The target was a bacterial protein containing an MIP18 family-like domain, and the binder was an antibody Fv.

Target sequence: MHEDPIDRAAAALEPDAEEEARKRRLEEVGRLGEKIIEQLRSVYDPEIPVNIYELGLVYKIDVEDDNTVVIDMTLTSPHCPVAESLPEEVAAKVRAIEGVKDCRVNIVWDPPWHPSMMTEEAQLELGLIY

Starting heavy and light chains: VH: QVQLQESGPGLVKPSETLSLTCTVSGFSDEFYSDHWVRQAPGKGLEWLGVINDEGDTNYNTPFTSRLTISVDTSKNQFSLKLSSVTAADTAVYYCARNDIRGNYHWGQGTLVTVSS VL: EIVLTQSPDFQSVTPKEKVTITCRASQSVRRLLHWYQQKPDQSPKLLIKHANMLQSGIPSRFSGSGSGTDFTLTINSLEAEDAATYYCQQGTWNSGTFGQGTKLEIK

The two are predicted to dock like this:
């Protein structure tokens, strides 16, 4: 049994269904990533007037195949009194994004946070540079 | 809780060097800058200078020729030396640590009198 | 070099009244302007950092506003315990310049 030449030519003219699904997934993940970053820019350290994304507190954003979002983040100090509430605020805001199934936030300490991880604008706002 | 304590002689003779040490406890952040501030009797607060955790200093302009601020990170201490003192240098001297959040943690102050 | 100029130098006020103290910087300090209260024989007490961030334990009658060169500390409904000297500070990693102070007294 051999393939119909017309069917093979038609298949060659149309995108592979698996490749098209991959492209749509990449576009979806990219769109979710933009919305996740927007939410992270709305979250502030309770004592620093700069959002946690520009502070460089977010180390990793991972969107799993089922649209569960996993965020690795740190704090400016291991003795921060809001160590529990800030991760919960992040998780709640990310869960509210349409299309996100769930969000887990991990507090990580490696690498240790350093002020140089901030954007230049954040460093200016904190008076670390001129 | 963060505590800063000034220590050193309360009386210094004119033309000699005023020397103070600030000991810091209960501070766990790695990023800070350490300041000296003084207040002459009946006068306002006067910032003297700063040293950061990397050892960089900046001194208030009137003091650049007389002031040295140094650190001993192994003892969690920083120090002030003010040379060639006169009666105008009589003041309460405060140490303070500025943290990454913009808080200044203050010592209780120590009176230094410059008198013969 | 940044110079901070407060106004007024001195004010005698009636309890319950609104008090406004200003601080002008000789050049922009962005929002790196802090307000302190100092009572006799005490260390300065931080009230407000970064122009408008009220510190924990400070009564809500205190507020701050401004950015750049012009800043205001406001005390709504002054209380007797608010009699003190108030300082603005350009507090950065590398500087801590103070204004000359404003003394508030109760009539």
């Amino acid at each position: 049994m051999h393939e119909d030449p017309i069917d093979r030519a038609a298949a060659a003219l149309e995108p592979d269904a698996e490749e098209e699904a991959r492209k749509r997934r990449l576009e979806e993940v990219g769109r979710l990533g933009e919305k996740i970053i927007e939410q992270l820019r709305s979250v502030y350290d309770p004592e620093i007037p700069v959002n946690i994304y520009e502070l460089g507190l977010v180390y990793k954003i991972d969107v799993e195949d089922d649209n569960t979002v996993v965020i690795d983040m740190t704090l400016t100090s291991p003795h921060c009194p809001v160590a529990e509430s800030l991760p919960e605020e992040v998780a709640a805001k990310v869960r509210a994004i349409e299309g996100v199934k769930d969000c887990r936030v991990n507090i990580v300490w490696d690498p240790p946070w350093h002020p140089s991880m901030m954007t230049e604008e954040a460093q200016l706002e904190l008076g670390l540079i001129y | 809780q963060v505590q800063l304590q000034e220590s050193g002689p309360g009386l210094v003779k004119p033309s000699e060097t005023l020397s103070l040490t600030c000991t810091v406890s209960g501070f766990s952040d790695e990023f800070y800058s350490d300041h000296w501030v003084r207040q002459a009797p009946g006068k306002g607060l006067e910032w003297l200078g700063v040293i950061n955790d990397e050892g960089d200093t900046n001194y208030n302009t009137p003091f650049t020729s007389r002031l040295t601020i140094s650190v001993d990170t192994s003892k969690n201490q920083f120090s002030l030396k003010l040379s060639s003192v006169t009666a105008a240098d009589t003041a309460v001297y405060y140490c303070a640590r500025n943290d990454i959040r913009g808080n200044y943690h203050w010592g209780q102050g120590t009176l230094v009198t410059v008198s013969s | 070099e940044i110079v901070l100029t407060q106004s007024p130098d001195f004010q005698s006020v009636t309890p319950k009244e609104k008090v406004t103290i200003t601080c002008r910087a000789s050049q922009s300090v962005r929002r790196l302007l802090h307000w302190y209260q100092q009572k006799p024989d005490q260390s300065p007490k931080l009230l407000i950092k970064h122009a408008n961030m009220l510190q924990s334990g400070i009564p809500s009658r205190f507020s701050g506003s401004g950015s750049g060169t012009d800043f205001t500390l406001t005390i709504n409904s002054l209380e007797a315990e608010d009699a003190a000297t108030y300082y603005c500070q350009q507090g950065t990693w590398n500087s801590g310049t103070f204004g000359q102070g404003t003394k508030l007294e109760i009539k």

The site consisted mostly of loops, around target Glu47 to Pro49, Thr76 to His79, and Trp113 to Pro115. It also took in a helix bearing the acidic Glu121 and Glu125, and the tail from Gly127 to Tyr130. Numbering here runs sequentially along each chain and follows no antibody scheme. All structures and binding changes were computed, and none was measured in a laboratory.

## Variant 1: heavy 31, light 32

Changing heavy Phe31 to Leu and light Leu32 to Ile was predicted to weaken binding. The phenylalanine had rested on target Trp113, His114 and Pro115, and the leucine on target Glu125, Leu126 and Gly127. Losing an aromatic face or moving a branch nearer the backbone might have spoiled either fit, but the variant could not be placed reliably. The start remained the working design.

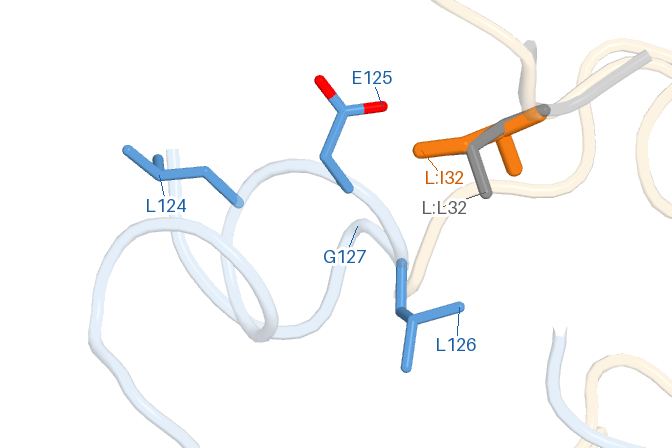
Light Leu32 to Ile is shown beside target Leu124 through Gly127, with the old side chain gray, the new one orange and the target blue. These views use one predicted model apiece and draw its polar contacts as dashes; the text follows the consensus of the predictions, so the two can differ.

## Variant 2: heavy 28, light 94

Heavy Ser28 to Arg with light Asn94 to Leu left predicted binding about the same. The longer arginine leaned on target His79, which serine had only grazed, while leucine lay against target Tyr130 as asparagine had. The added contact brought no evident benefit, and neither edit was kept.

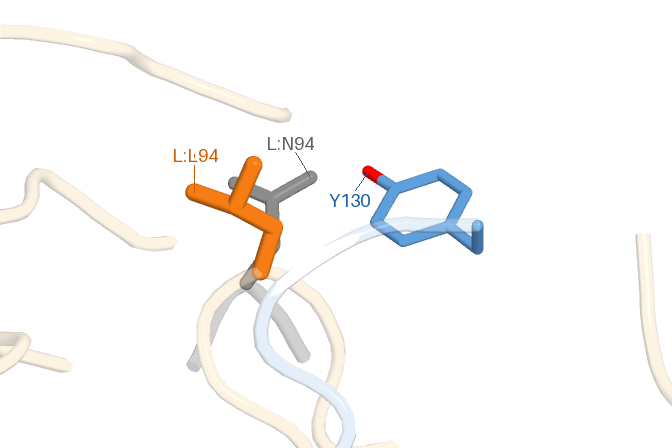
Light Asn94 to Leu appears beside target Tyr130.

## Variant 3: light 92 and 93

Light Thr92 to Leu and Trp93 to Tyr gave a large predicted loss and were dropped. The original residues, in the third light-chain loop, had covered target Gly127 and Leu128. No dependable pose emerged, so it was only an inference that tryptophan's broad ring suited the target leucine better than tyrosine's smaller one.

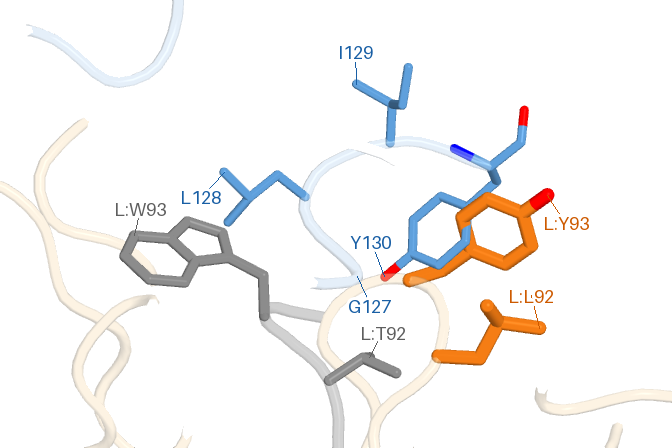
Light Thr92 to Leu and Trp93 to Tyr are laid onto the earlier pose, near target Gly127 through Tyr130.

## Variant 4: heavy 27, light 91

With heavy Phe27 to Tyr and light Gly91 to Leu, the modelled interface improved. Phenylalanine had made no lasting contact, whereas tyrosine hydrogen-bonded to target Ser77 and lay against His79. Light 91 stayed off the target, and heavy Ile100 traded target Pro115 and Leu128 for Thr76. A new hydroxyl facing a polar loop was a plausible explanation, though it was not tested alone. Both edits entered the working design.

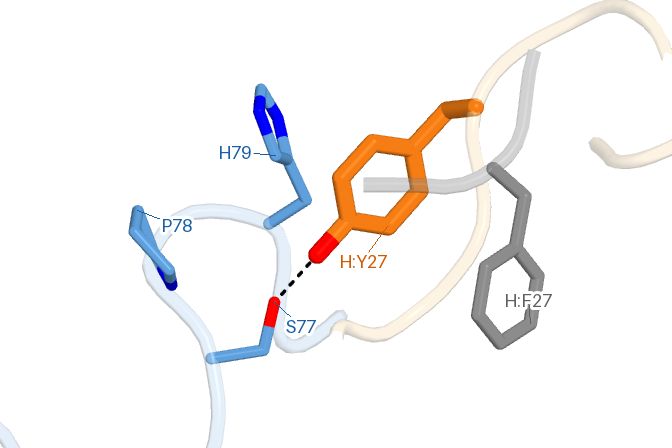
Heavy Phe27 to Tyr is shown with target Ser77, Pro78 and His79.

## Variant 5: heavy 31, light 30 and 31

Heavy Phe31 to Pro, light Arg30 to Lys and light Arg31 to Ser were together predicted to weaken binding greatly. Light Arg30 had formed salt bridges with target Glu121 and Glu125, while its neighbour only brushed Glu125. Lysine kept the charge but lacked arginine's broad, forked tip, and proline removed the ring facing target Trp113. With no trustworthy pose to separate these possibilities, the cause stayed open. The edits were discarded.

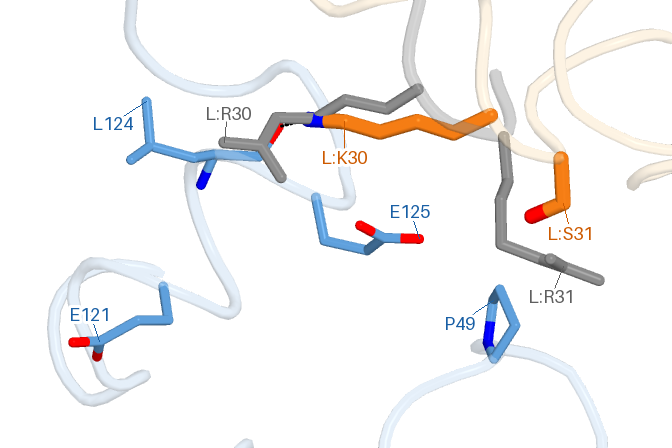
Light Arg30 to Lys and Arg31 to Ser appear with target Pro49, Glu121, Leu124 and Glu125.

## Variant 6: heavy 31, light 30

The modelled interface deteriorated sharply with heavy Phe31 to Tyr and light Arg30 to Tyr, and neither was retained. The light edit removed the positive charge facing the acidic helix, and the heavy edit added a hydroxyl to a ring already nestled against the target. Either could have hurt, but the binder's placement was uncertain.

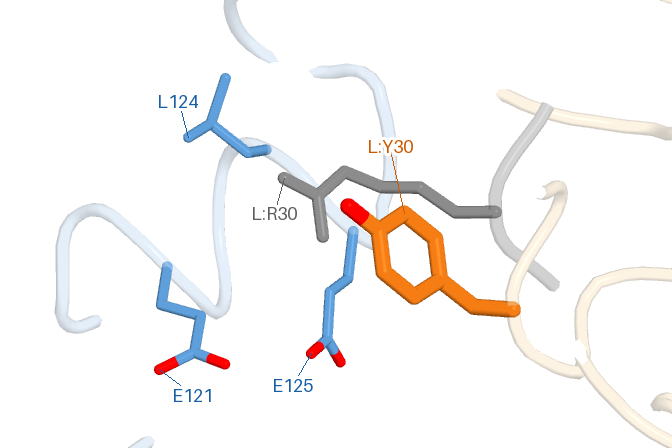
Light Arg30 to Tyr is drawn with target Glu121, Leu124 and Glu125.

## Variant 7: light 30 and 55

Light Arg30 to Ile and Gln55 to His produced a large predicted loss, leaving the working design unchanged. Gln55 had no stable contact with the target, so suspicion fell on isoleucine, which could not form arginine's salt bridges. There was no reliable pose to confirm that reading.

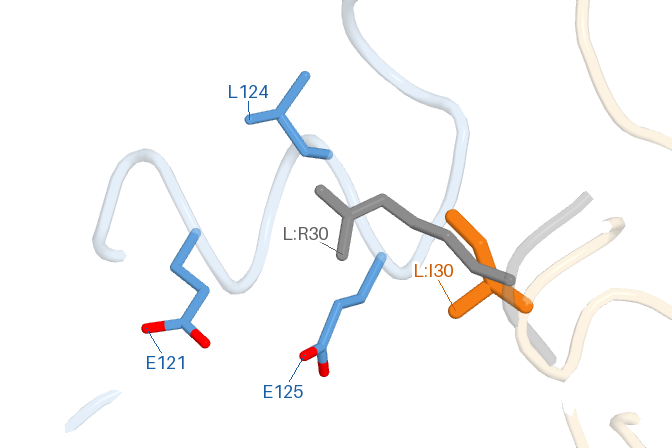
Light Arg30 to Ile is shown near target Glu121, Leu124 and Glu125.

## Variant 8: heavy 31, light 31

Heavy Phe31 to Val with light Arg31 to Ile was predicted to weaken binding. Valine still reached target His114 and Pro115 but lost Trp113, while isoleucine settled against target Pro49 and Glu125. Nearby, heavy Ile100 shifted from target Thr76 to Pro115, and heavy Arg101 hydrogen-bonded to the Thr76 backbone. These additions apparently did not repay the lost ring or charge, and the edits were set aside.

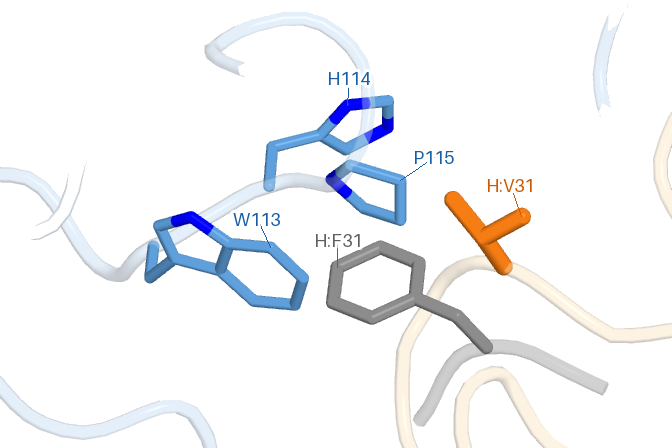
Heavy Phe31 to Val appears with target Trp113, His114 and Pro115.

## Variant 9: light 92 and 96

Light Thr92 to Tyr and Gly96 to Ser brought a predicted gain, and both were carried forward. Tyrosine kept threonine's contact with target Gly127 and extended to Tyr130, as light Asn94 largely withdrew from that residue. Position 96 had no persistent contact before or after. Aromatic packing on the tail probably helped, although serine might also have shaped the loop.

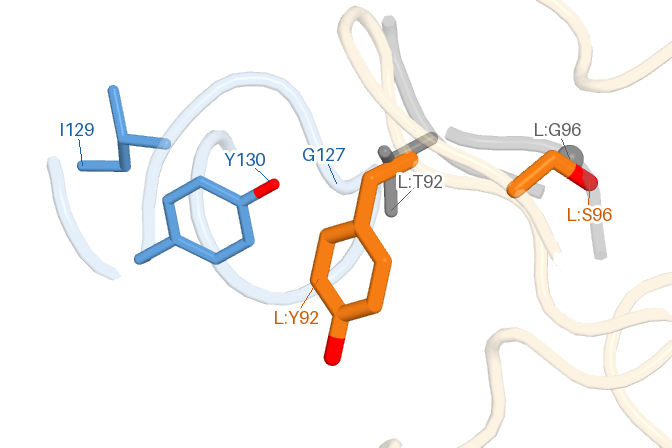
Light Thr92 to Tyr and Gly96 to Ser are drawn with target Gly127, Ile129 and Tyr130.

## Variant 10: light 32 and 94

Light Leu32 to Asn and Asn94 to Leu were predicted to weaken binding severely and were not kept. Leu32 had lain against target Leu126 and Gly127, while Asn94 only skimmed Tyr130. The variant found no convincing pose. Since leucine at 94 had been tolerated in variant 2, the likelier culprit was a polar amide replacing nonpolar packing at 32.

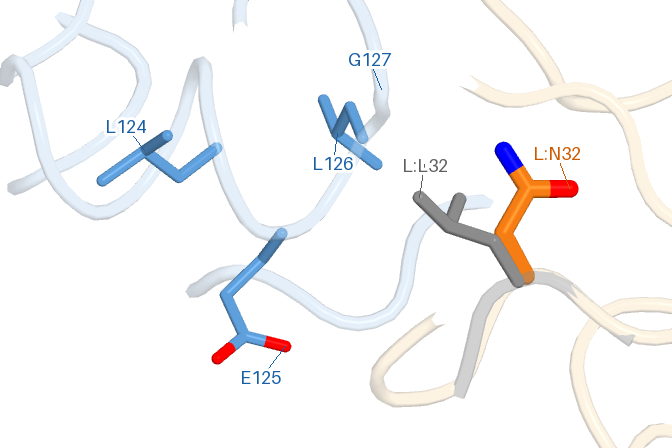
Light Leu32 to Asn is overlaid on the earlier pose, beside target Leu124 through Gly127.

## Variant 11: light 32 and 92

With light Leu32 to Asp and Tyr92 to His, the modelled interface deteriorated. Both new residues hydrogen-bonded to the backbone of target Gly127, and histidine also bonded to Tyr130 while preserving tyrosine's packing partners. However, leucine's packing vanished, and heavy Phe31 lost target Trp113. Polar groups must shed water to bind, so the new bonds may have been a poor trade. The pair was rejected.

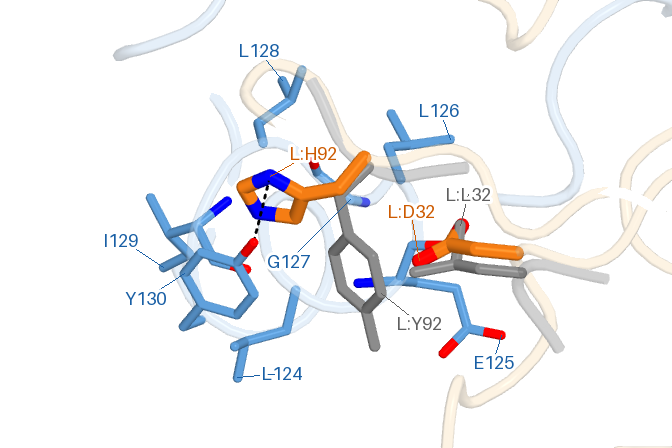
Light Leu32 to Asp and Tyr92 to His are shown along target Leu124 through Tyr130.

## Variant 12: heavy 27, light 92

Reverting heavy Tyr27 to Phe and light Tyr92 to Thr gave a predicted loss. Heavy 27 let go of target Ser77 and His79, and light 92 of target Tyr130, although heavy Asp29 picked up a hydrogen bond to Ser77. Because light Leu91 and Ser96 stayed in place, this indicated that at least one tyrosine mattered in its own right. The working design kept both.

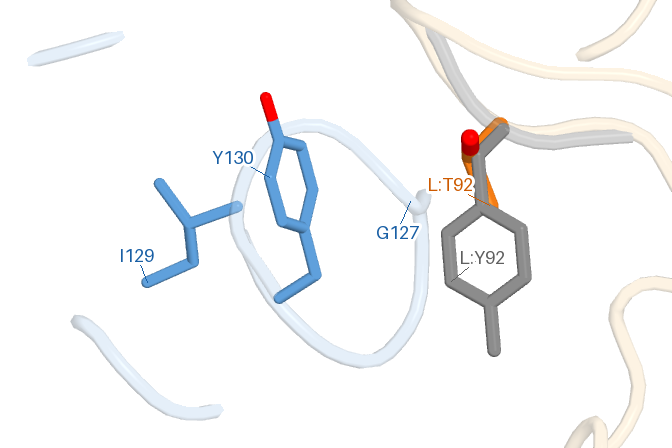
Light Tyr92 to Thr appears with target Gly127, Ile129 and Tyr130.

## Variant 13: heavy 52 and 103, light 94

Heavy Asn52 to Asp, heavy Asn103 to Gly and light Asn94 to Leu were predicted to strengthen binding, and all were adopted. Heavy 52 remained without a lasting contact, heavy 103 gave up a faint one with target Glu47, and light 94 still only grazed target Tyr130. Heavy Ile100 gained packing against target Ile48, perhaps because glycine let its loop adjust, but the contacts did not clearly explain the result.

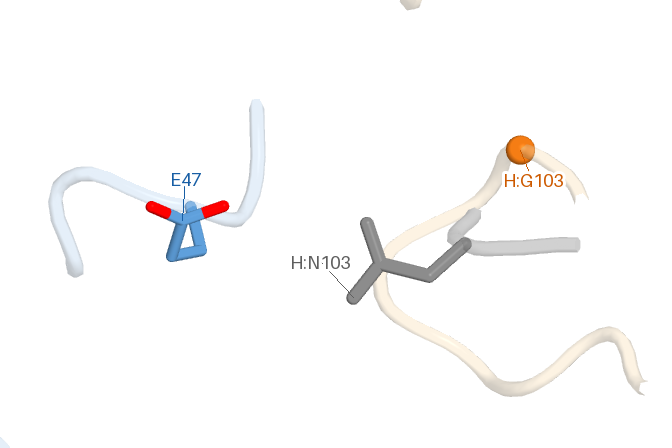
Heavy Asn103 to Gly is drawn near target Glu47.

## Variant 14: heavy 29 and 31

Heavy Asp29 to Ser and Phe31 to Leu caused a large predicted loss and were discarded. Serine lost aspartate's marginal contact with target Ser77, and leucine held only target Pro115, giving up Trp113 and His114. Elsewhere, heavy Tyr27 lost its hydrogen bond, heavy Ile100 left target Thr76, and the salt bridge to target Glu47 passed from light Lys49 to heavy Arg101. This suggested a disturbance spreading across the interface.

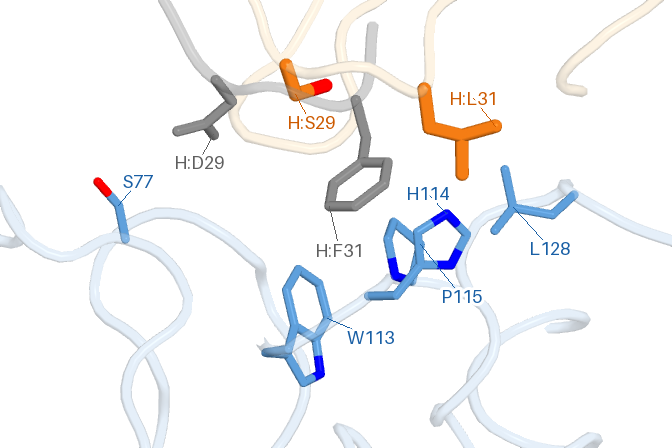
Heavy Asp29 to Ser and Phe31 to Leu are shown with target Ser77, Trp113, His114, Pro115 and Leu128.

## What the predictions favored

The best design was variant 13, predicted to bind far more strongly than the start, with a confidently modelled interface. It carried new residues at heavy Tyr27, Asp52 and Gly103, and light Leu91, Tyr92, Leu94 and Ser96.

Final sequence: VH: QVQLQESGPGLVKPSETLSLTCTVSGYSDEFYSDHWVRQAPGKGLEWLGVIDDEGDTNYNTPFTSRLTISVDTSKNQFSLKLSSVTAADTAVYYCARNDIRGGYHWGQGTLVTVSS VL: EIVLTQSPDFQSVTPKEKVTITCRASQSVRRLLHWYQQKPDQSPKLLIKHANMLQSGIPSRFSGSGSGTDFTLTINSLEAEDAATYYCQQLYWLSSTFGQGTKLEIK

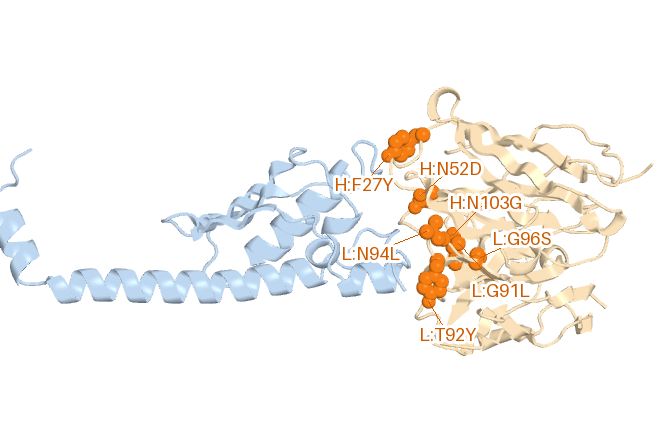
The final complex is shown with the target pale blue, the binder pale orange and the changed side chains as orange spheres.

On the heavy chain, the predictions favored phenylalanine at 31 against target Trp113 through Pro115, and tyrosine at 27 beside target Ser77 and His79. On the light chain, they favored arginine at 30 for the acidic helix, leucine at 32 for target Leu126 and Gly127, and large aromatics, Tyr92 and Trp93, along the tail. Heavy Ile100 and Arg101, with light Lys49, His50 and Met53, covered target Glu47 through Pro49 but were never varied.

The predictions disfavored every variant that replaced heavy Phe31 or light Arg30, Leu32 or Trp93, even with a similar residue, although these edits always came with others. Overall, they favored preserving those anchors and extending aromatic contact around them, over trading nonpolar packing for extra hydrogen bonds.